A lysine on a loop of the target sits where the two chains of an antibody Fv meet, surrounded by aspartates from both. The target is a proteinase inhibitor I42 chagasin domain-containing protein from Bacteroidota.

Target sequence: MKFTLISFILILSSTITFAQNTSEPPVQNISPDSTVVFRLFSTRNIYTFIKLNTRNGQMWQVQWGIDSKYRFESSLSDVSQVSSVEEKNGRFFLYPTTNVYNFILLDQVNGKTWQVQWGKEAERMVVRIY

Starting Fv: VH: EVQLQQSGAELVKAGASVKLSCPASGLTYPDNFAHWVKQRPEQGLEWIGRIYLLNGEKKFDPKFQGKATITADTSSNTAYLQLSSLTSEDTAVYYCARSVNGDFAYWGQGTTLTVSS VL: DIQMTQSSSSFSVSLGDRVTITCKATEDLRFDLAWYQQKPGSAPRLLISGADVLATGVPSRFSGSGSGKDYTLSITSLQTEDVATYYCQQDKRAVTTFGGGTKLEIK

Backbone model:
């Protein structure tokens, strides 16, 4: 029996890590209130959420857990995708993908999309999809 | 199983250019970074730069801006390092590596480059 | 760029010793630090990710710890196959950097 590092092995620090794709996206428990300013989205890491400013598309990673050394918030994107006068509650939304590290950010007003890669700061990316 | 099989040793004259290759097998999706790392004889590891295979985005250590070019061919799962205007300071072993979420879990065997005058 | 310093370039050690290798960063890494082992003639091998998580296949005698700017790699009950050079690496920033390395030599 052969084992590959990608297929069967946890490679990440405080997180559960499999191969980079799963059969289903992470399950979300999102408030039905479309007017909220901030939302949290679940990732495949049970200790990590993505916080979204729904008005402008800014994002953070929020880590929690039993071990206090892993409790912190860090920037995933500090870029507003719109001007302040164009900000609108519920304008932006995140959609998880079957790739463990990737979400799609949607501007629900004009339809623009971005690939959002979360994880360690060194490998975070927010890249426009044309 | 993941394997990075680097191209063979190179002997190249000063002033010339060289292009090193690093095909990978066992990595089926291009959502990883390919990195290049330099190690001069009896010296430590120096990170050169990286490319994200999915979209081609690049980052370099400032010391290698203008010296190194990194490219990739997603269809062949191959990363490339091109070094220009070679000098004796470029004589080293060059490693490629792949990262998923920051960890350099997979390394090639290294390619020895010797720059002659 | 974040600079990484390993205070000792080499240690003389005995089999069975507990060995501690230190690494200091110029900025808070928030645990985004890895350790690598390199034997002569070979590529580096990932030992520890996220400051304290052993990579697959790494013996339990290896452990990592630390926070902020200061991190350590520990080897309990040193074995002959542990003779190598050890590098820390910050992977917090896209421009990643390695420490200068610490070589272990048997007395």
């Amino acid at each position: 029996m052969k084992f590959t590092l990608i297929s069967f092995i946890l490679i990440l620090s405080s997180t559960i890590t499999f191969a980079q794709n799963t059969s289903e996206p992470p399950v979300q428990n999102i408030s039905p209130d479309s007017t909220v300013v901030f939302r949290l989205f679940s990732t495949r890491n049970i200790y990590t959420f993505i916080k979204l400013n729904t008005r402008n598309g800014q994002m953070w990673q929020v880590q929690w857990g039993i071990d206090s050394k892993y409790r912190f918030e860090s920037s995933l994107s500090d870029v507003s995708q719109v001007s302040s006068v164009e900000e609108k509650n519920g304008r932006f939304f995140l959609y998880p993908t079957t790739n463990v590290y990737n979400f799609i950010l949607l501007d629900q007003v004009n339809g623009k999309t971005w690939q959002v890669q979360w994880g360690k700061e060194a490998e975070r990316m927010v890249v426009r999809i044309y | 199983e993941v394997q990075l099989q680097q191209s063979g040793a190179e002997l190249v004259k000063a002033g010339a250019s060289v292009k090193l290759s690093c095909p990978a097998s066992g990595l089926t999706y291009p959502d990883n970074f390919a990195h290049w790392v330099k190690q001069r004889p009896e010296q430590g590891l120096e990170w050169i730069g990286r490319i994200y295979l999915l979209n081609g985005e690049k980052k370099f250590d400032p010391k290698f801006q203008g010296k190194a070019t990194i490219t990739a061919d997603t269809s062949s799962n191959t990363a490339y390092l091109q070094l220009s205007s070679l000098t004796s300071e470029d004589t080293a072993v060059y490693y490629c590596a792949r990262s998923v979420n920051g960890d350099f879990a997979y390394w090639g065997q290294g390619t020895t480059l010797t720059v002659s005058s | 760029d974040i600079q990484m310093t390993q205070s000792s370039s080499s240690f003389s050690v005995s089999l069975g010793d507990r060995v501690t290798i230190t690494c200091k960063a110029t900025e808070d890494l928030r645990f985004d630090l890895a350790w690598y082992q390199q034997k002569p003639g070979s590529a580096p091998r990932l030992l520890i990710s996220g400051a304290d998580v052993l990579a697959t296949g790494v013996p339990s005698r290896f452990s990592g710890s630390g926070s902020g700017k200061d991190y350590t790699l520990s080897i309990t009950s040193l074995q002959t196959e542990d003779v190598a050079t050890y590098y820390c690496q910050q992977d917090k920033r896209a421009v990643t950097t390695f420490g200068g390395g610490t070589k272990l030599e048997i007395k």

Every structure here, and every gain or loss in binding, is a computational estimate rather than a measurement. Binder residues carry HC (heavy chain) or LC (light chain), and unprefixed residues belong to the target. Numbering runs sequentially along each chain and follows no antibody scheme. Each design is compared with the parent sequence, the best so far.

Design 1 combines HC Y29E, LC D32M and LC D91Y. According to the prediction, these swaps make the binder far worse at holding the target. In the parent, both LC aspartates lie against Lys120, with LC Asp91 forming a salt bridge, while HC Tyr29 only grazes Asn21 and Asn99. The variant cannot be placed reliably. Bulky, neutral side chains may suit the lysine poorly, though no swap is tested alone.

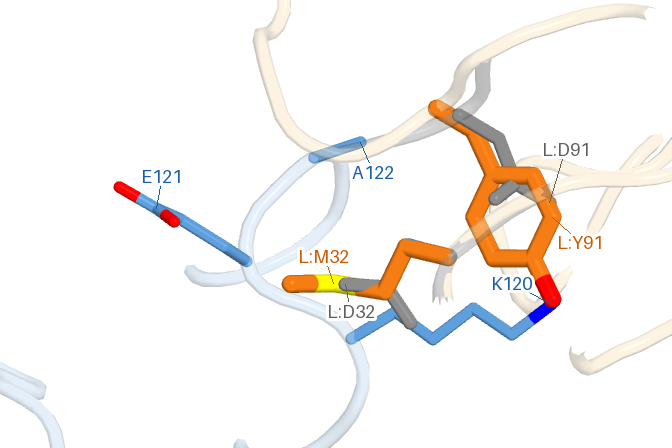
LC D32M and D91Y are laid onto the parent's pose near Lys120, Glu121 and Ala122, with old side chains gray, new ones orange and target residues blue. Throughout, dashed lines are the polar contacts of just the one model drawn; a bond that most other predictions lack is treated as absent in the text.

Design 2 carries HC F33L, HC H35D and LC G50K. Against the parent sequence, the computed outcome is strongly negative for binding. HC Phe33 normally rests on Glu123 and Met125, HC His35 brushes Glu123, and LC Gly50 skims Ser13 and Lys120. No dependable complex emerges, but repulsion is plausible, since an acid arrives beside Glu123 and a base beside Lys120.

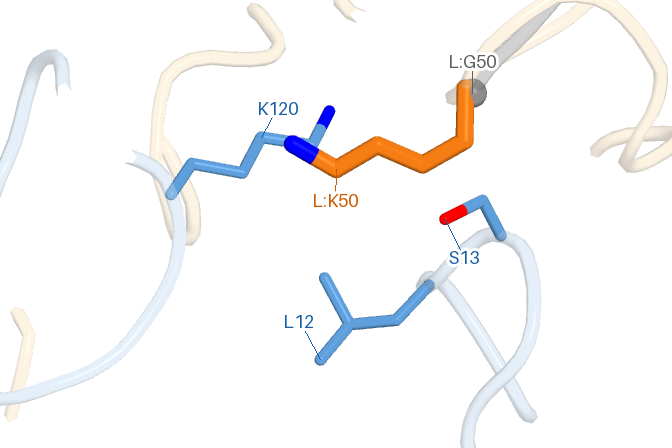
LC G50K is overlaid on the parent's pose beside Leu12, Ser13 and Lys120.

In design 3, given HC D31V and LC A55Q, predicted binding rises. HC Asp31, in CDR-H1, hydrogen-bonds to Gln20 and Asn99, whereas valine merely brushes Gln20. LC position 55 has no lasting contact before or after. The pose shifts, bringing HC Tyr52 onto Val127 and LC Val53 onto Leu10, so nonpolar packing may outweigh the lost bonds. Both swaps enter the parent sequence.

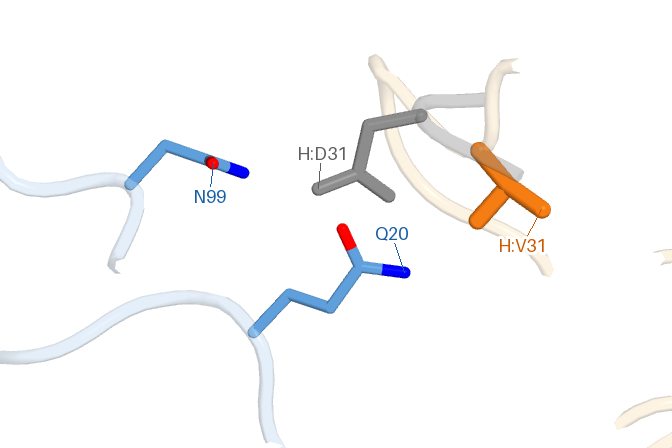
HC D31V is shown with Gln20 and Asn99.

Design 4 pairs HC F33R with LC F31L, and the binder is predicted to hold the target less well. The arginine forms a salt bridge with Glu123 and bonds to its backbone, but gives up the ring's packing on Met125. The leucine keeps contact with Tyr70. As the pose moves, the LC gains polar contacts, while HC Arg50 and HC Asn101 lose hydrogen bonds to Ala122 and Glu123, and HC Tyr52 leaves Val127. An attractive charge pair may thus cost more elsewhere than it earns.

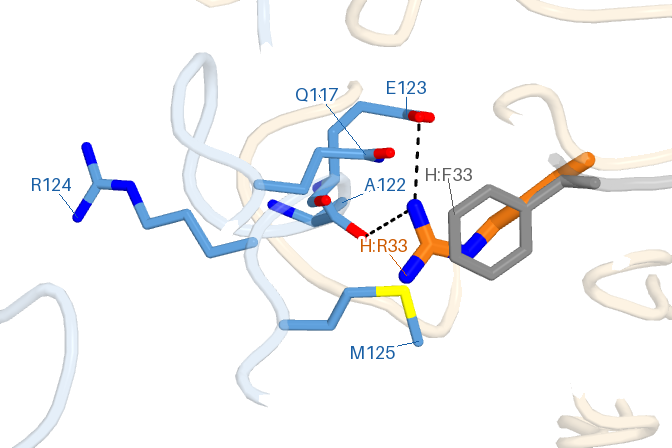
HC F33R appears with Gln117, Glu123 and Met125.

Design 5 introduces HC Y29D, HC S99L and LC V53Q. The computed effect on binding is negative. The aspartate gains a hydrogen bond to Asn99, but leucine cannot replace the bond from HC Ser99 to Glu123. The glutamine abandons valine's packing on Leu10 and Ser14 and scarcely reaches Ser7. HC contacts with Val127 and Gln20 also disappear, and together these losses probably dominate.

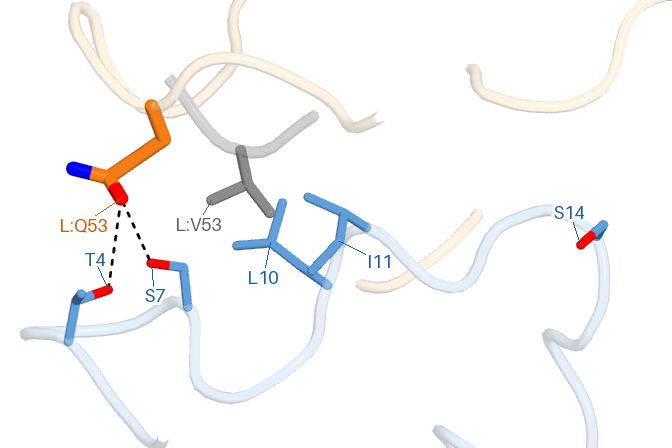
LC V53Q is shown near Ser7, Leu10, Ile11 and Ser14.

With HC S99R, LC D32S and LC A94S in design 6, modelled binding drops sharply. The parent residues respectively bond to Glu123, press against Lys120 and graze Ala122. Arginine might seem a natural partner for glutamate, but it may be too long for a serine's place. Without a trustworthy pose, that remains conjecture.

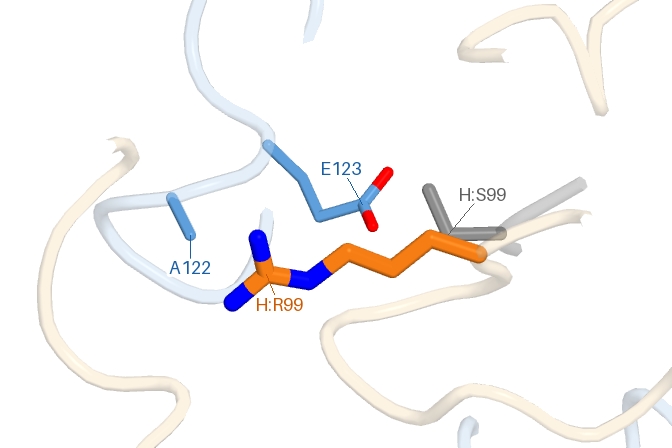
HC S99R is drawn beside Ala122 and Glu123.

Design 7 makes the CDR-H3 swaps HC G102N and HC Y106L, which leave the binder much worse at holding the target in the prediction. HC Gly102 bonds to Glu123 through its backbone, whereas HC Tyr106 has no persistent target contact. The variant finds no clear placement. Asparagine may crowd the interface, or losing the tyrosine may unsettle the loop.

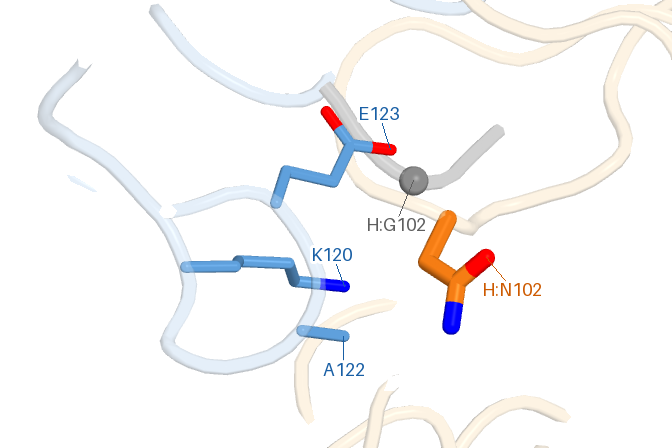
HC G102N appears with Lys120, Ala122 and Glu123.

Design 8 combines HC G102A and LC R93S. Relative to the parent sequence, the computed outcome is positive for binding. Alanine keeps the backbone bond to Glu123 and adds packing against Lys120 and Glu123, suggesting room for a methyl group. The serine gives up only a glancing contact with Glu121, and in the shifted pose LC Lys92 forms a salt bridge with that glutamate. Either swap could contribute, and both are carried forward.

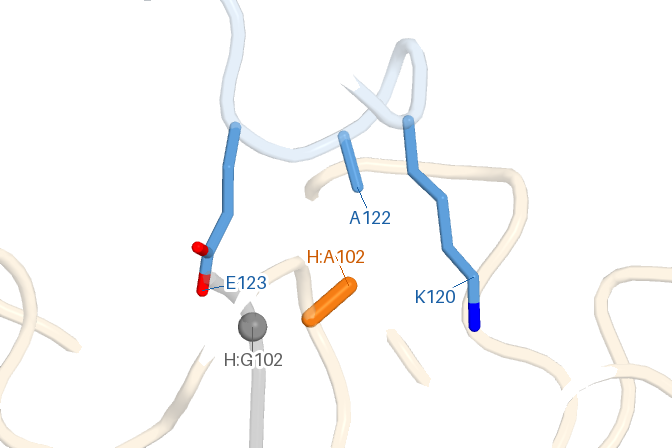
HC G102A appears with Lys120, Ala122 and Glu123.

In design 9, given HC L54V, LC V53I and LC D91N, predicted binding rises. As the pose adjusts, HC position 54 trades a faint contact with Gln115 for packing on Val127, and LC position 53 moves from Ser7 and Ile11 to the helical Leu12. The asparagine loses the salt bridge to Lys120, and LC Lys92 loses its bridge to Glu121, but HC Asn101 gains a backbone bond to Lys120. Better-matched nonpolar surfaces may help compensate. All three swaps join the parent sequence.

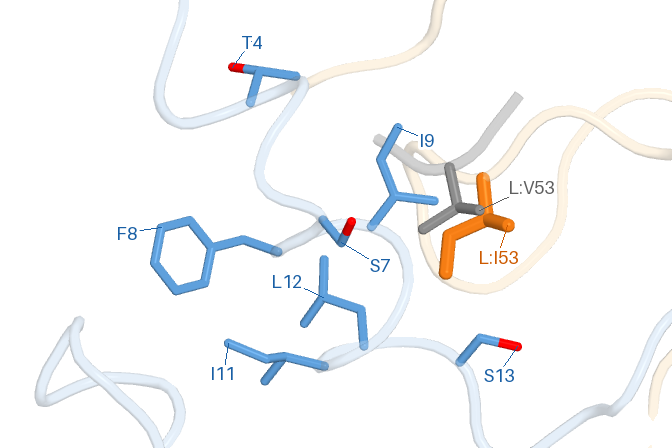
LC V53I is shown with Ser7, Ile11, Leu12 and nearby target residues.

Design 10 pairs LC D32Y with LC S93P. The prediction is a far weaker hold on the target. In the parent, LC Asp32 lies against Lys120 and LC Ser93 lightly touches Ala122. The variant has no reliable pose. Tyrosine removes charge and adds bulk beside the lysine, while proline could distort the neighbouring backbone bond from LC Lys92 to Ala122.

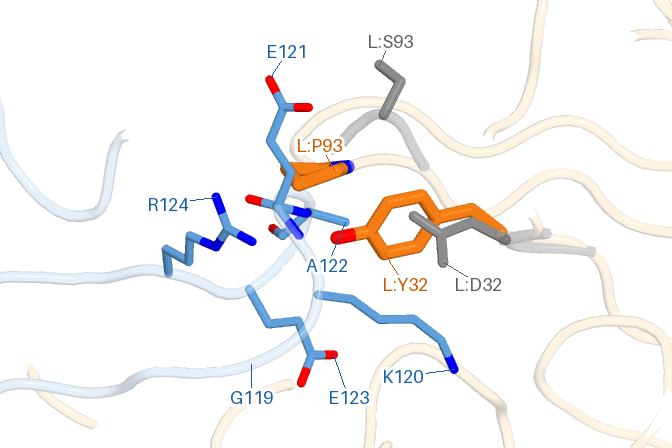
LC D32Y and S93P are laid onto the parent's pose along Gly119 to Arg124.

Design 11 carries HC N101K, HC A102K and LC I53Y, with a strongly negative computed outcome for binding. HC Asn101 normally nestles against Tyr101 and hydrogen-bonds with Lys120 and Glu123. HC Ala102 packs alongside it, and LC Ile53 meets Leu12. No convincing complex forms, possibly because long, positive side chains crowd this snug region and repel Lys120.

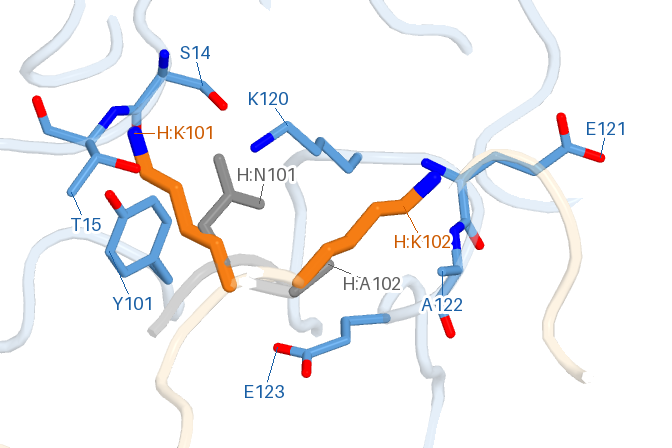
HC N101K and A102K are overlaid on the parent's pose near Tyr101, Lys120 and Glu123.

With HC H35N, LC F31Y and LC A94I in design 12, expected binding drops. The tyrosine retains packing on Lys69 and Tyr70, reaches Lys2 and hydrogen-bonds to Lys69. The isoleucine settles against Ala122, while the asparagine loses histidine's light touch on Glu123. However, the pose shifts and the backbone bond between LC Lys92 and Ala122 breaks, which may matter more than the added contacts.

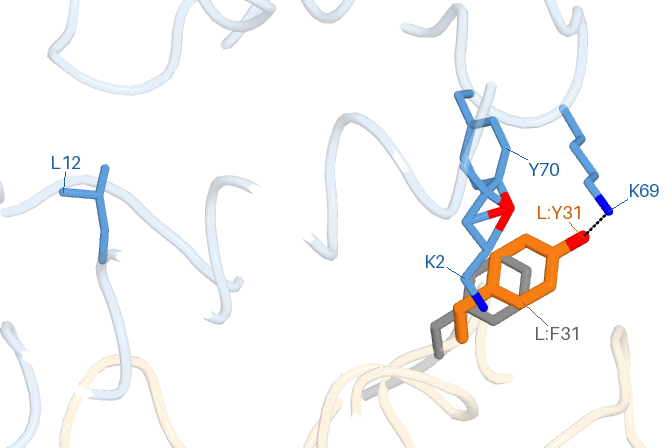
LC F31Y is drawn with Lys2, Leu12, Lys69 and Tyr70.

Design 13 introduces HC R50G and LC R30G. According to the prediction, the binder becomes far worse at holding the target. HC Arg50 bonds to the backbone of Ala122 and LC Arg30 leans on Phe72. Glycine has no side chain for either job and may also loosen the loops. The resulting pose is too uncertain to distinguish these effects.

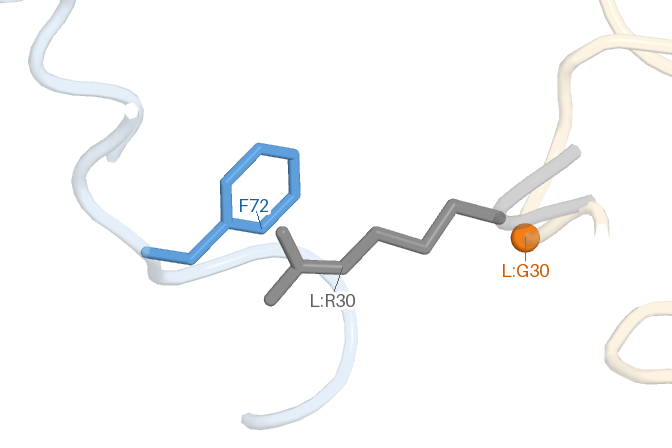
LC R30G is laid onto the parent's pose beside Phe72.

Design 14 combines HC N55L, LC I53D and LC K92R. Compared with the parent sequence, the computed result is negative for binding. The leucine preserves contact with Val127, but the aspartate leaves Leu12 for Leu10 and Ser14, bonding to the latter. The arginine exchanges the backbone bond with Ala122 for a salt bridge to Glu121. Although LC Thr56 reaches Phe18, HC Asn32 and HC Tyr52 lose their bonds to Gln117, and HC Val54 leaves Val127. The new contacts appear to be poor substitutes.

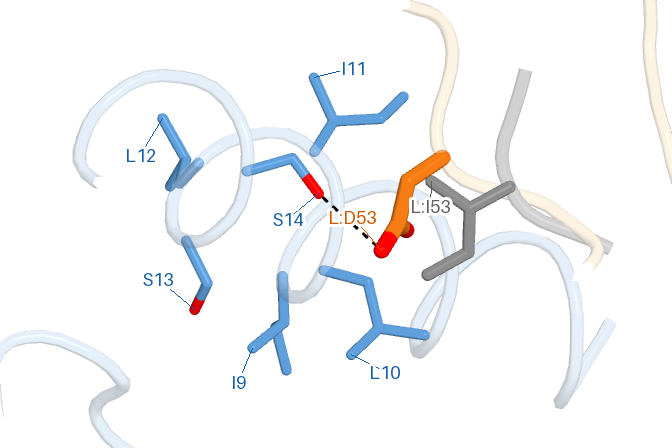
LC I53D is shown along Ile9 to Ser14.

In design 15, given HC T28P, HC Y29F and HC F33L, modelled binding falls. The proline grazes Asn21, and the new phenylalanine packs against both Gln20 and Asn21. The leucine keeps Glu123 but misses Met125, while HC Tyr52 loses its bond to Gln117 and HC Val54 loses Val127. As in design 4, removing the ring at HC position 33 may loosen the fit against the target's strands.

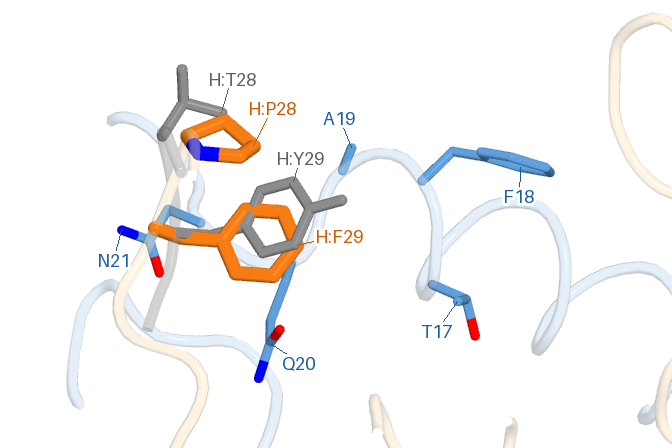
HC Y29F and T28P appear beside Thr17 to Asn21.

Design 16 pairs HC N32E with HC F33R, and the predicted hold on the target is much weaker. The glutamate loses asparagine's bond to Gln117. The arginine takes up that partner and forms a salt bridge with Glu123, but again forfeits Met125. In the altered pose, HC Arg50 releases Ala122, and HC Tyr52 and HC Val54 both leave Val127. Polar gains again seem unable to repay lost packing.

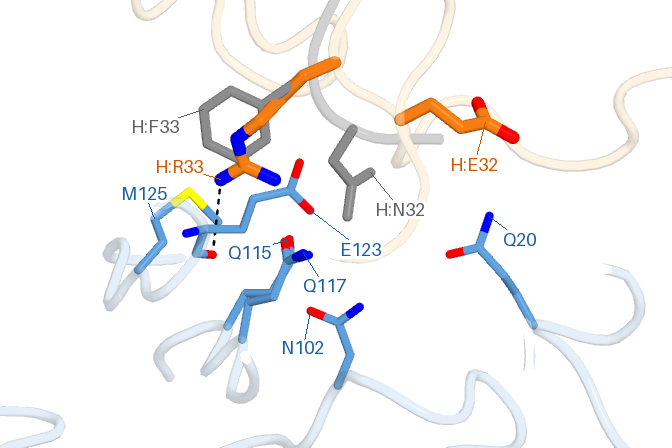
HC F33R and N32E are shown with Gln20, Gln117, Glu123 and Met125.

The best overall is design 9, predicted to bind far better than the starting Fv. It carries HC D31V, L54V and G102A, together with LC V53I, A55Q, D91N and R93S.

Its sequence: VH: EVQLQQSGAELVKAGASVKLSCPASGLTYPVNFAHWVKQRPEQGLEWIGRIYLVNGEKKFDPKFQGKATITADTSSNTAYLQLSSLTSEDTAVYYCARSVNADFAYWGQGTTLTVSS VL: DIQMTQSSSSFSVSLGDRVTITCKATEDLRFDLAWYQQKPGSAPRLLISGADILQTGVPSRFSGSGSGKDYTLSITSLQTEDVATYYCQQNKSAVTTFGGGTKLEIK

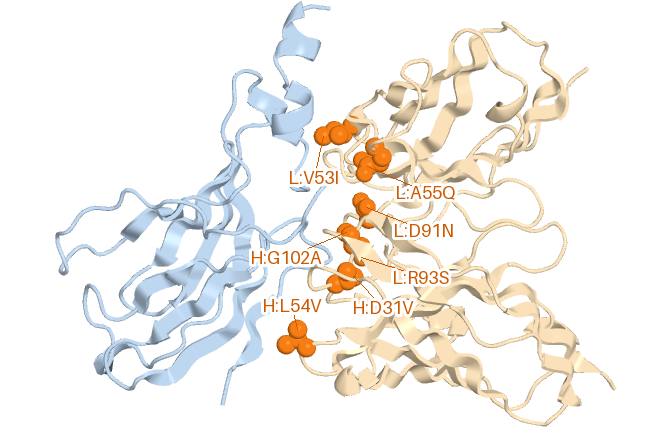
The whole complex shows the target in pale blue and the binder in pale orange, with side chains that differ from the start as orange spheres.

Because the swaps come in groups, the preferences at single positions are inferences. The predictions favor a close, polar fit around the loop from Lys120 to Glu123. In CDR-H3, this means hydrogen bonding from HC Ser99 and HC Asn101, a small side chain as in HC Ala102, and an acid, HC Asp103, which joins LC Asp32 at Lys120. HC Arg50 and the backbone of LC Lys92 secure Ala122, while a neutral asparagine is acceptable at LC position 91.

Around that core, the predictions favor an aromatic HC Phe33 on Met125, HC Tyr52 and a compact HC Val54 on Val127, and hydrogen bonds from HC Asn32 and HC Tyr52 to Gln117. They also favor an aliphatic LC Ile53 on Leu12, with LC Phe31 on Lys69 and Tyr70 and LC Arg30 on Phe72. They disfavor bulk or positive charge beside Lys120, glycine in place of the contacting arginines, and new salt bridges bought at the cost of backbone bonds and nonpolar packing.